Biochemist: The target is a Nocardia protein containing the C-terminal domain of the HTH-type transcriptional repressor KstR2: MSSRQFYEEFTGRESLLLELFALIDRESRTAVLASLEQSTEETALQRIDSAIRAYVQSIGTDMRRARVVLVEVVGAGTKVEKMRGESRRAWSSVLARAAEDAALHGEIPTGDYDLRMLAIIGAVNYVVDEWSGVESRQPLDEVIRVLSRIIVGAIRA

The starting binder is a nanobody, numbered sequentially along its chain: EVQLVESGGGVVQPGGSLRLSCAASGFTVSDDLMSWVRQAPGKGPEWVSSIIGEPDIKLYADSVKGRFTISRDNSKNTLYLQMNSLRPEDTALYYCARDFLGLDRDGAGVSSQGTLVTVSS

A model of the two together, with the target as the first chain:
Amino acid sequence: MSSRQFYEEFTGRESLLLELFALIDRESRTAVLASLEQSTEETALQRIDSAIRAYVQSIGTDMRRARVVLVEVVGAGTKVEKMRGESRRAWSSVLARAAEDAALHGEIPTGDYDLRMLAIIGAVNYVVDEWSGVESRQPLDEVIRVLSRIIVGAIRA
Amino acid sequence: EVQLVESGGGVVQPGGSLRLSCAASGFTVSDDLMSWVRQAPGKGPEWVSSIIGEPDIKLYADSVKGRFTISRDNSKNTLYLQMNSLRPEDTALYYCARDFLGLDRDGAGVSSQGTLVTVSS
């Protein structure tokens, strides 16, 4: 049975995935925004780092959440793919605005950070996806530490 | 060793109510995505509702939203579906399922055999 035949015979999978993705994405945004509002950090780079840590923690503390957001929604339907695209663009926009603020305060050079923030989101998601799929997973804090070093380097490059 | 046993089906008039129960053994219902699925005569399976996480995250198909309520009692390791304002189109075999989306790579999806709900005059 092809995957198209499966969806035609089984209804509601795309709807369930849409609801779960939207819910998890909203909870992740809430966690990231709370992190930024509570930040007493002095630099915008520290704020960007804290936001990415909050994001990774929000999806990485429950492997089922990670699998919904990163794995099960891939190719699940046109509505799901559209929502995934909108989410990626929303996340990259949040980080791009934070980078622009950092540039205005002289913390990083002025410039266009849109592609860099998009690349960072892609890297974070790919690493978390791979991490969630292995049987012998290292601690999430180790993943976050590695990502933090890469992200800071990418911003300063 | 993993088992799901459902009950509570029956015949009810339109506008009536029923409560379905699904008792689990061999695993803890609070640890998994738990779902209700239904299959009407001559049709394929249709997802109805799911519950996951702590605190409970409850999700509903559009066709039942506002009328059905999913819940669980962790002390009894039991999943529930409260069905209100029942309509003839709700007539189906209802069953519960563990890990309906296959989120746990090492877990085996399990479903119950089903309990028939008939909504008719």

What does the site look like?

Structural biologist: The target offers Phe6 and Phe10 on a loop, and Leu16, Leu17, Leu20 and Leu23 on a helix. Another helical stretch adds Arg64, Arg67, Val68 and Glu72. All structures and binding effects here come from computational prediction, not from experiments.

Biochemist: What happens with Leu101 to Tyr, in the binder's CDR3?

Structural biologist: The mutant comes out behind the start in the prediction. Neither is placed reliably on the target, so contacts cannot say why. The start remains the working design.

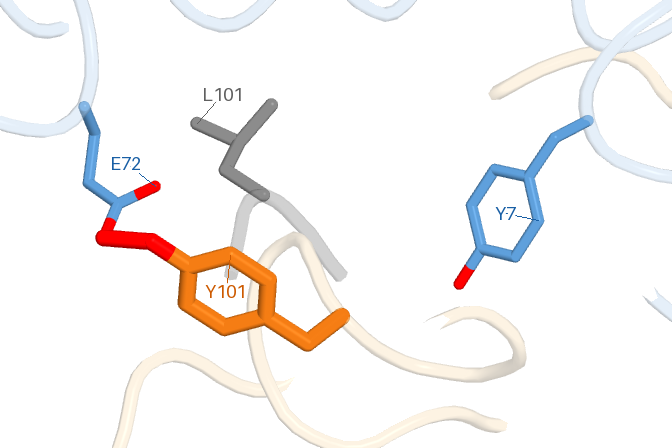
Leu101 to Tyr near target Tyr7 and Glu72, with the old binder overlaid on the new pose, the old side chain gray, the new one orange and target residues blue. Each close-up shows one of several predicted models, with close polar atoms joined by dashes; only those that persist from model to model count as bonds in the text.

Biochemist: And Leu59 to Tyr, just past CDR2, with Phe100 to Met in CDR3?

Structural biologist: Predicted affinity is lower. The pose is still uncertain, and the two effects cannot be separated.

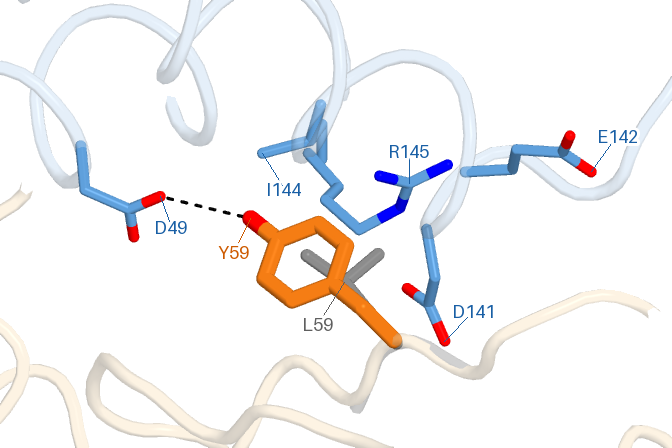
Leu59 to Tyr with target Asp49, Asp141, Glu142, Ile144 and Arg145, the old binder overlaid on the new pose.

Biochemist: What about Leu59 to Glu alone?

Structural biologist: It is inferior by the score. A negative charge replaces a hydrophobic side chain, but there is no dependable interface in which to interpret that.

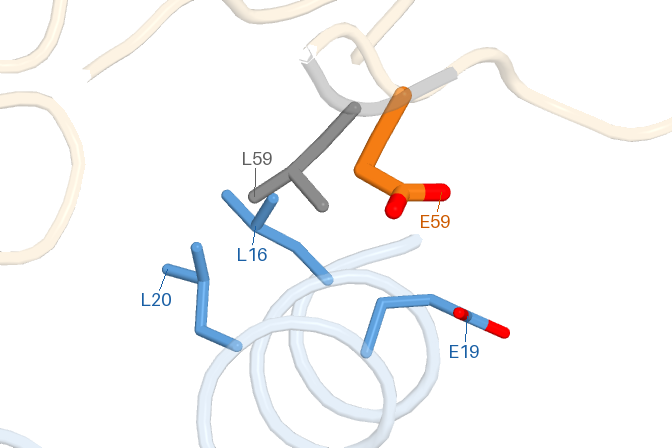
Leu59 to Glu beside target Leu16, Glu19 and Leu20.

Biochemist: How about Ser30 to Trp in CDR1, with Leu103 to Gln in CDR3?

Structural biologist: The predicted effect is negative. One substitution adds bulk and the other polarity, but the binding mode stays unresolved, and so does the cause.

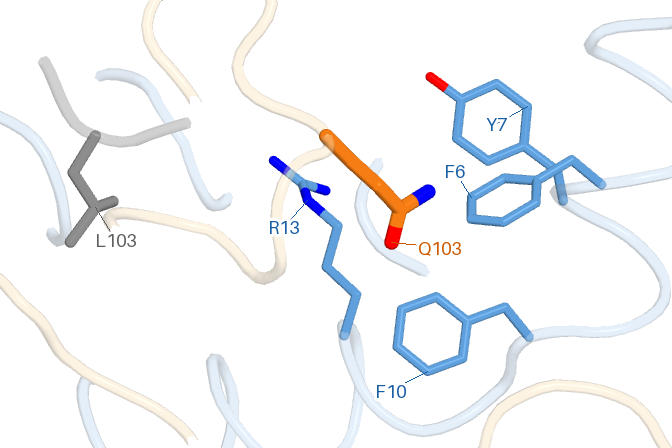
Leu103 to Gln with target Phe6, Tyr7, Phe10 and Arg13, the old binder overlaid on the new pose.

Biochemist: And Leu59 to Phe with Leu103 to Asp?

Structural biologist: This pair comes out ahead in the prediction and becomes the working design. A credible pose appears, with Phe59 against target Leu16, Glu19 and Leu20, and Asp103 against target Tyr7. A nonpolar ring plausibly suits that leucine-rich helix, though neither substitution can take the credit alone.

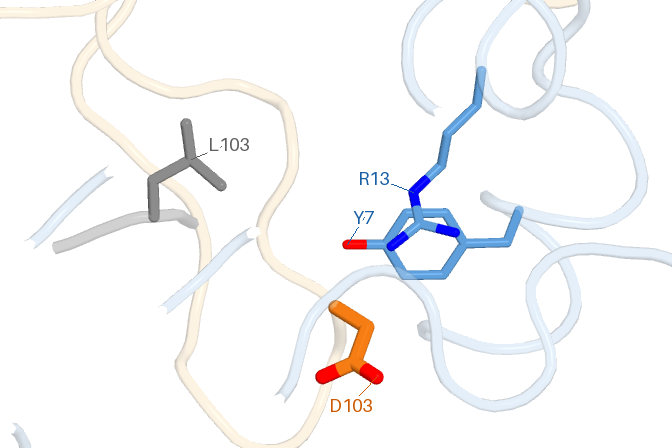
Leu103 to Asp near target Tyr7 and Arg13, the old binder overlaid on the new pose.

Biochemist: From there, what does Ile57 to Leu in CDR2 do, together with Phe100 to Ala?

Structural biologist: It lowers predicted affinity. Beforehand, Ile57 rests on target Leu23 and Phe100 on target Leu16; afterwards, the binder has no reliable placement. Alanine may leave too little hydrophobic surface, but the reshaped side chain at 57 could also matter.

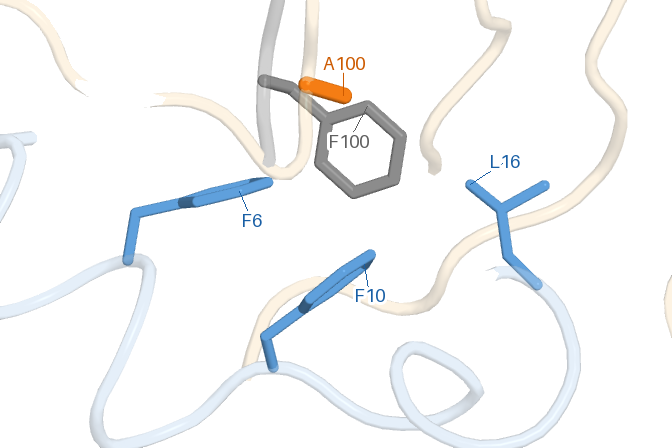
Phe100 to Ala with target Phe6, Phe10 and Leu16.

Biochemist: What about Asp99 to Trp and Asp106 to Glu, both in CDR3?

Structural biologist: By the score, that mutant is inferior. In the working design, Asp99 forms a salt bridge with target Arg64, and Asp106 forms one with target Arg67 while lying near the like-charged target Glu72. The mutant's pose is uncertain. Tryptophan cannot keep a salt bridge, and the longer glutamate might misplace its charge.

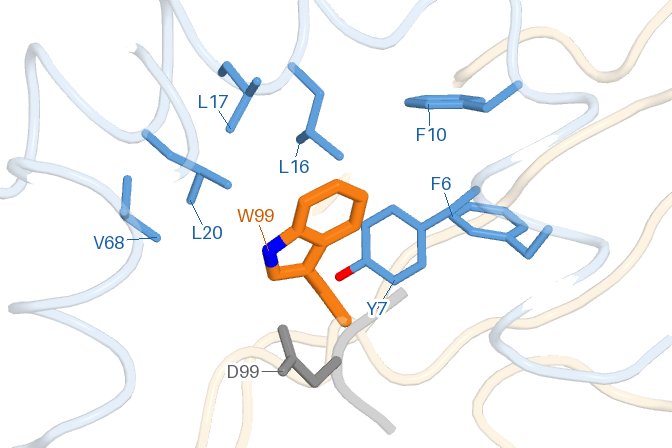
Asp99 to Trp among target Phe6, Tyr7, Phe10, Leu16, Leu17, Leu20 and Val68.

Biochemist: And Ile52 to Asn in CDR2, with Asp106 to Phe?

Structural biologist: Predicted affinity is far lower, and no trustworthy pose remains. Ile52 only grazes target Leu20 and Leu23, but asparagine would bring a polar group to that greasy surface. Phenylalanine removes the charge that pairs with target Arg67. Either could contribute.

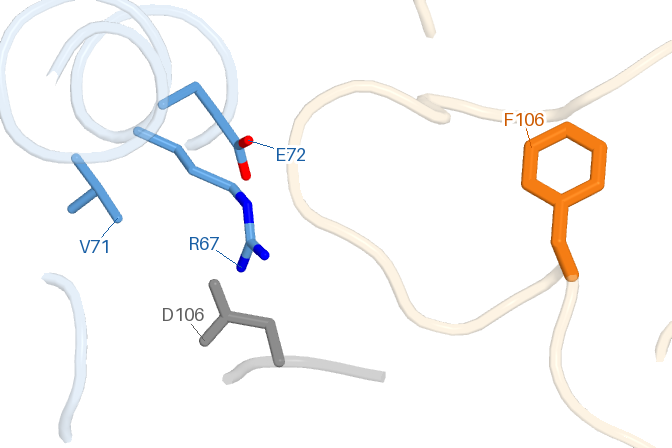
Asp106 to Phe near target Arg67, Val71 and Glu72, the mutant overlaid on the earlier design's pose.

Biochemist: What about Ile57 to Thr with Asp103 to Leu, its starting residue?

Structural biologist: The predicted effect is strongly positive, making this the working design. The pose shifts. Thr57 keeps the contact with target Leu23, while residue 103 leaves target Tyr7 to lie against Arg64, Arg67 and Val68. Leucine may suit that valine and the arginines' hydrocarbon stems.

Elsewhere, the binder's Asp31 backbone gains a hydrogen bond to target Arg64, Phe100 reaches target Phe6, and Arg105 hydrogen-bonds to the backbone of target Gly133. Binder Arg98 escapes the like charge of target Arg64, although Asp99 stops packing against that arginine and Val37 leaves target Phe10. With so much rearranged, the gain belongs to the pair.

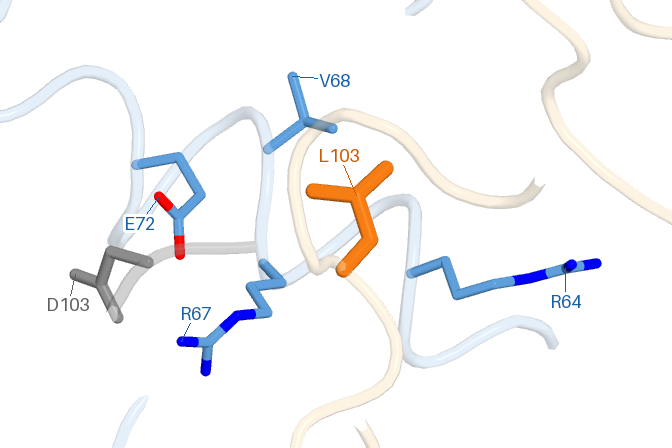
Asp103 to Leu with target Arg64, Arg67, Val68 and Glu72, the old binder overlaid on the new pose.

Biochemist: How do Arg105 to Lys and Ala108 to Ser fare, further along CDR3?

Structural biologist: They come out behind in the prediction. Arg105 hydrogen-bonds to the target backbone at Gly133 and Val134, and Ala108 brushes target Ser3. Neither replacement holds a steady contact, although Phe59 picks up target Leu16. Lysine keeps the charge, so the loss may reflect arginine's reach and hydrogen-bonding geometry.

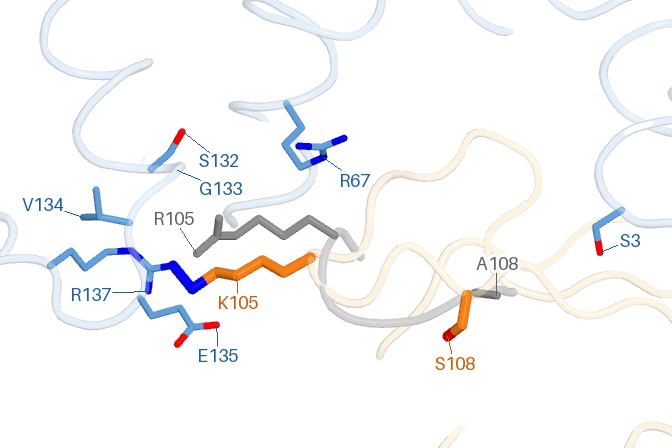
Arg105 to Lys and Ala108 to Ser with target Ser3, Arg67, Gly133, Val134 and Arg137.

Biochemist: And Ser50 to Gly, at the base of CDR2?

Structural biologist: That mutant is far inferior by the score, and its placement becomes unreliable. Ser50 only skims target Leu16, which hardly explains so large a drop. Glycine might loosen the strand supporting the loop.

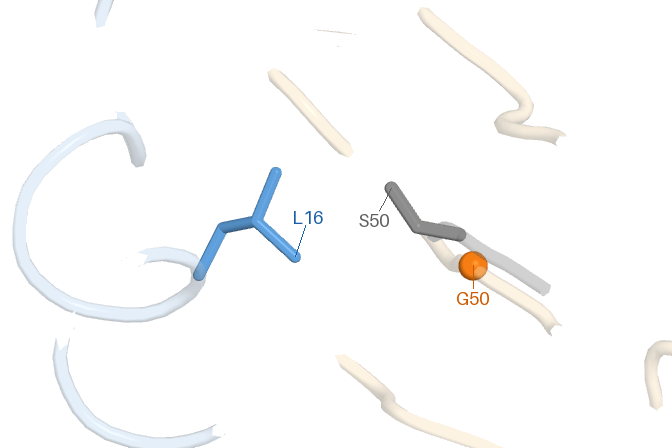
Ser50 to Gly beside target Leu16.

Biochemist: What does Leu101 to Phe do?

Structural biologist: Its predicted effect is negative. Leucine nestles against target Phe10, Leu16 and Leu17. The ring keeps both leucines but trades Phe10 for target Leu20 and Glu72. Meanwhile, Leu103 loses target Val68, and Arg105 loses its hydrogen bond to target Gly133. The extra bulk seems to displace neighbouring parts of CDR3.

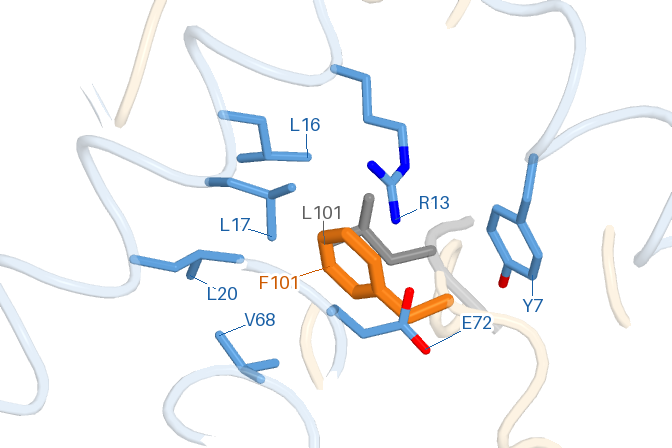
Leu101 to Phe among target Leu16, Leu17, Leu20, Val68 and Glu72.

Biochemist: And Phe100 to Leu, next door?

Structural biologist: Predicted affinity is higher, and the substitution joins the working design. Both side chains contact target Phe6 and Phe10, while binder Arg105 exchanges one nearby positive charge, target Arg137, for another, Arg67. Leucine may fit the rings more comfortably, but the contacts do not settle it.

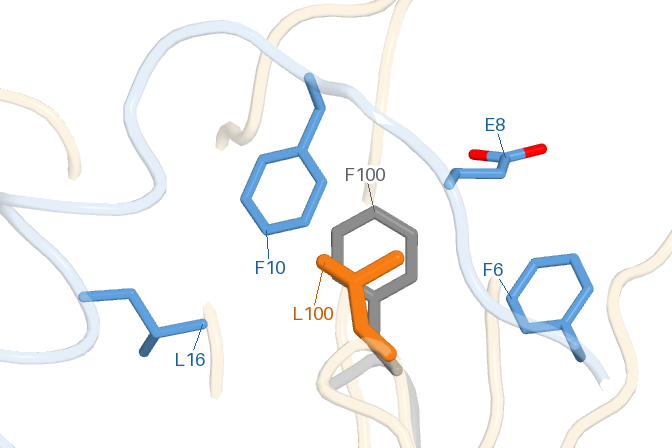
Phe100 to Leu with target Phe6, Glu8, Phe10 and Leu16.

Biochemist: What about Leu103 to Lys with Gly109 to Lys, late in CDR3?

Structural biologist: The mutant falls far behind in the prediction. Lys103 gives up leucine's packing against target Arg64 and Val68 for a backbone hydrogen bond to target Glu72. Residue 109, previously just grazing target Arg4, now meets target Tyr7. The pose shifts: binder Arg98 and Val110 make backbone hydrogen bonds to that tyrosine and Phe59 gains target Leu16, but Trp47 loses target Ser15. The new contacts apparently cannot repay the lost packing.

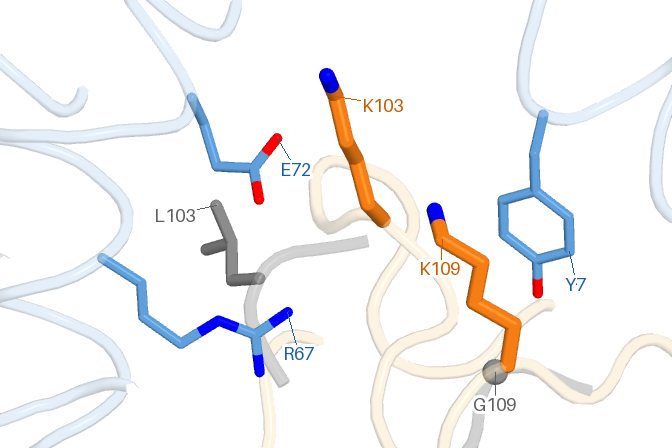
Leu103 to Lys and Gly109 to Lys with target Tyr7, Arg67 and Glu72, the old binder overlaid on the new pose.

Biochemist: And Thr57 to Leu with Gly109 to Asp?

Structural biologist: Predicted affinity is much lower. Residue 57 still touches target Leu23, and Asp109 hydrogen-bonds to target Tyr7. Pro45 gains target Met1 and Phe6, and Arg105 settles against target Arg67. However, binder Leu33 and Ile52 both lose target Leu20, and Glu46 loses target Thr11. Either substitution might pry the binder off those spots.

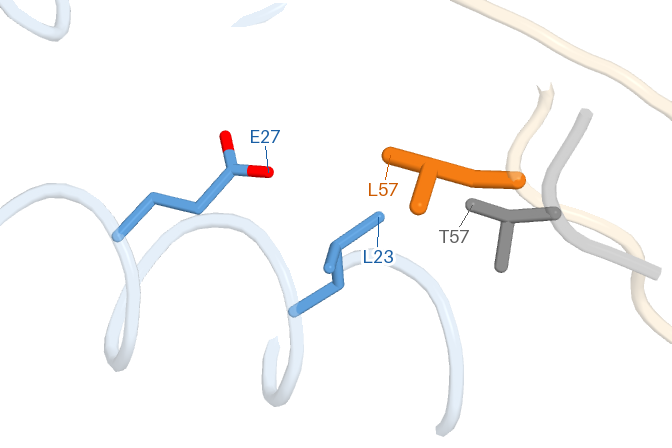
Thr57 to Leu near target Leu23 and Glu27.

Biochemist: Which design ranks highest overall?

Structural biologist: The one carrying Ile57 to Thr, Leu59 to Phe and Phe100 to Leu, with Leu103 restored. It is far superior to the start by the score, and its interface is predicted with moderate confidence.

Its sequence is: EVQLVESGGGVVQPGGSLRLSCAASGFTVSDDLMSWVRQAPGKGPEWVSSIIGEPDTKFYADSVKGRFTISRDNSKNTLYLQMNSLRPEDTALYYCARDLLGLDRDGAGVSSQGTLVTVSS

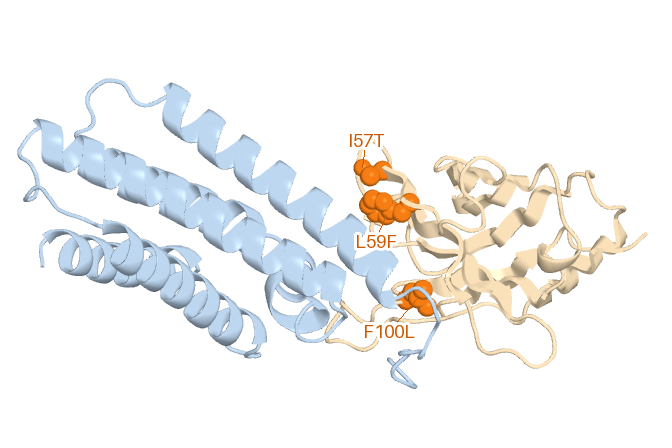
The whole final complex, with the target pale blue, the binder pale orange and side chains that differ from the start as orange spheres.

Biochemist: So what does this target want from a binder?

Structural biologist: The predictions favor well-fitted hydrophobic packing. In CDR3, that means leucines: Leu100 against target Phe6 and Phe10, Leu101 against target Phe10, Leu16 and Leu17, and Leu103 against target Arg64 and Val68. The binder's aromatic Phe59, compact Thr57 and aliphatic Leu33 and Ile52 cover the target helix around Leu20 and Leu23.

Polar contacts border this core. Framework Pro45 and Trp47 lie against target Phe10 and form backbone hydrogen bonds with target Thr11. Target Arg64 takes a salt bridge from binder Asp32 and a hydrogen bond from the Asp31 backbone, while binder Arg105 reaches target Gly133.

The predictions disfavor phenylalanine or tyrosine at binder position 101 and glycine at 50. Paired substitutions also argue, less conclusively, against alanine at 100, leucine at 57, charges at 103 or 109, and replacing Asp99, Arg105 or Asp106.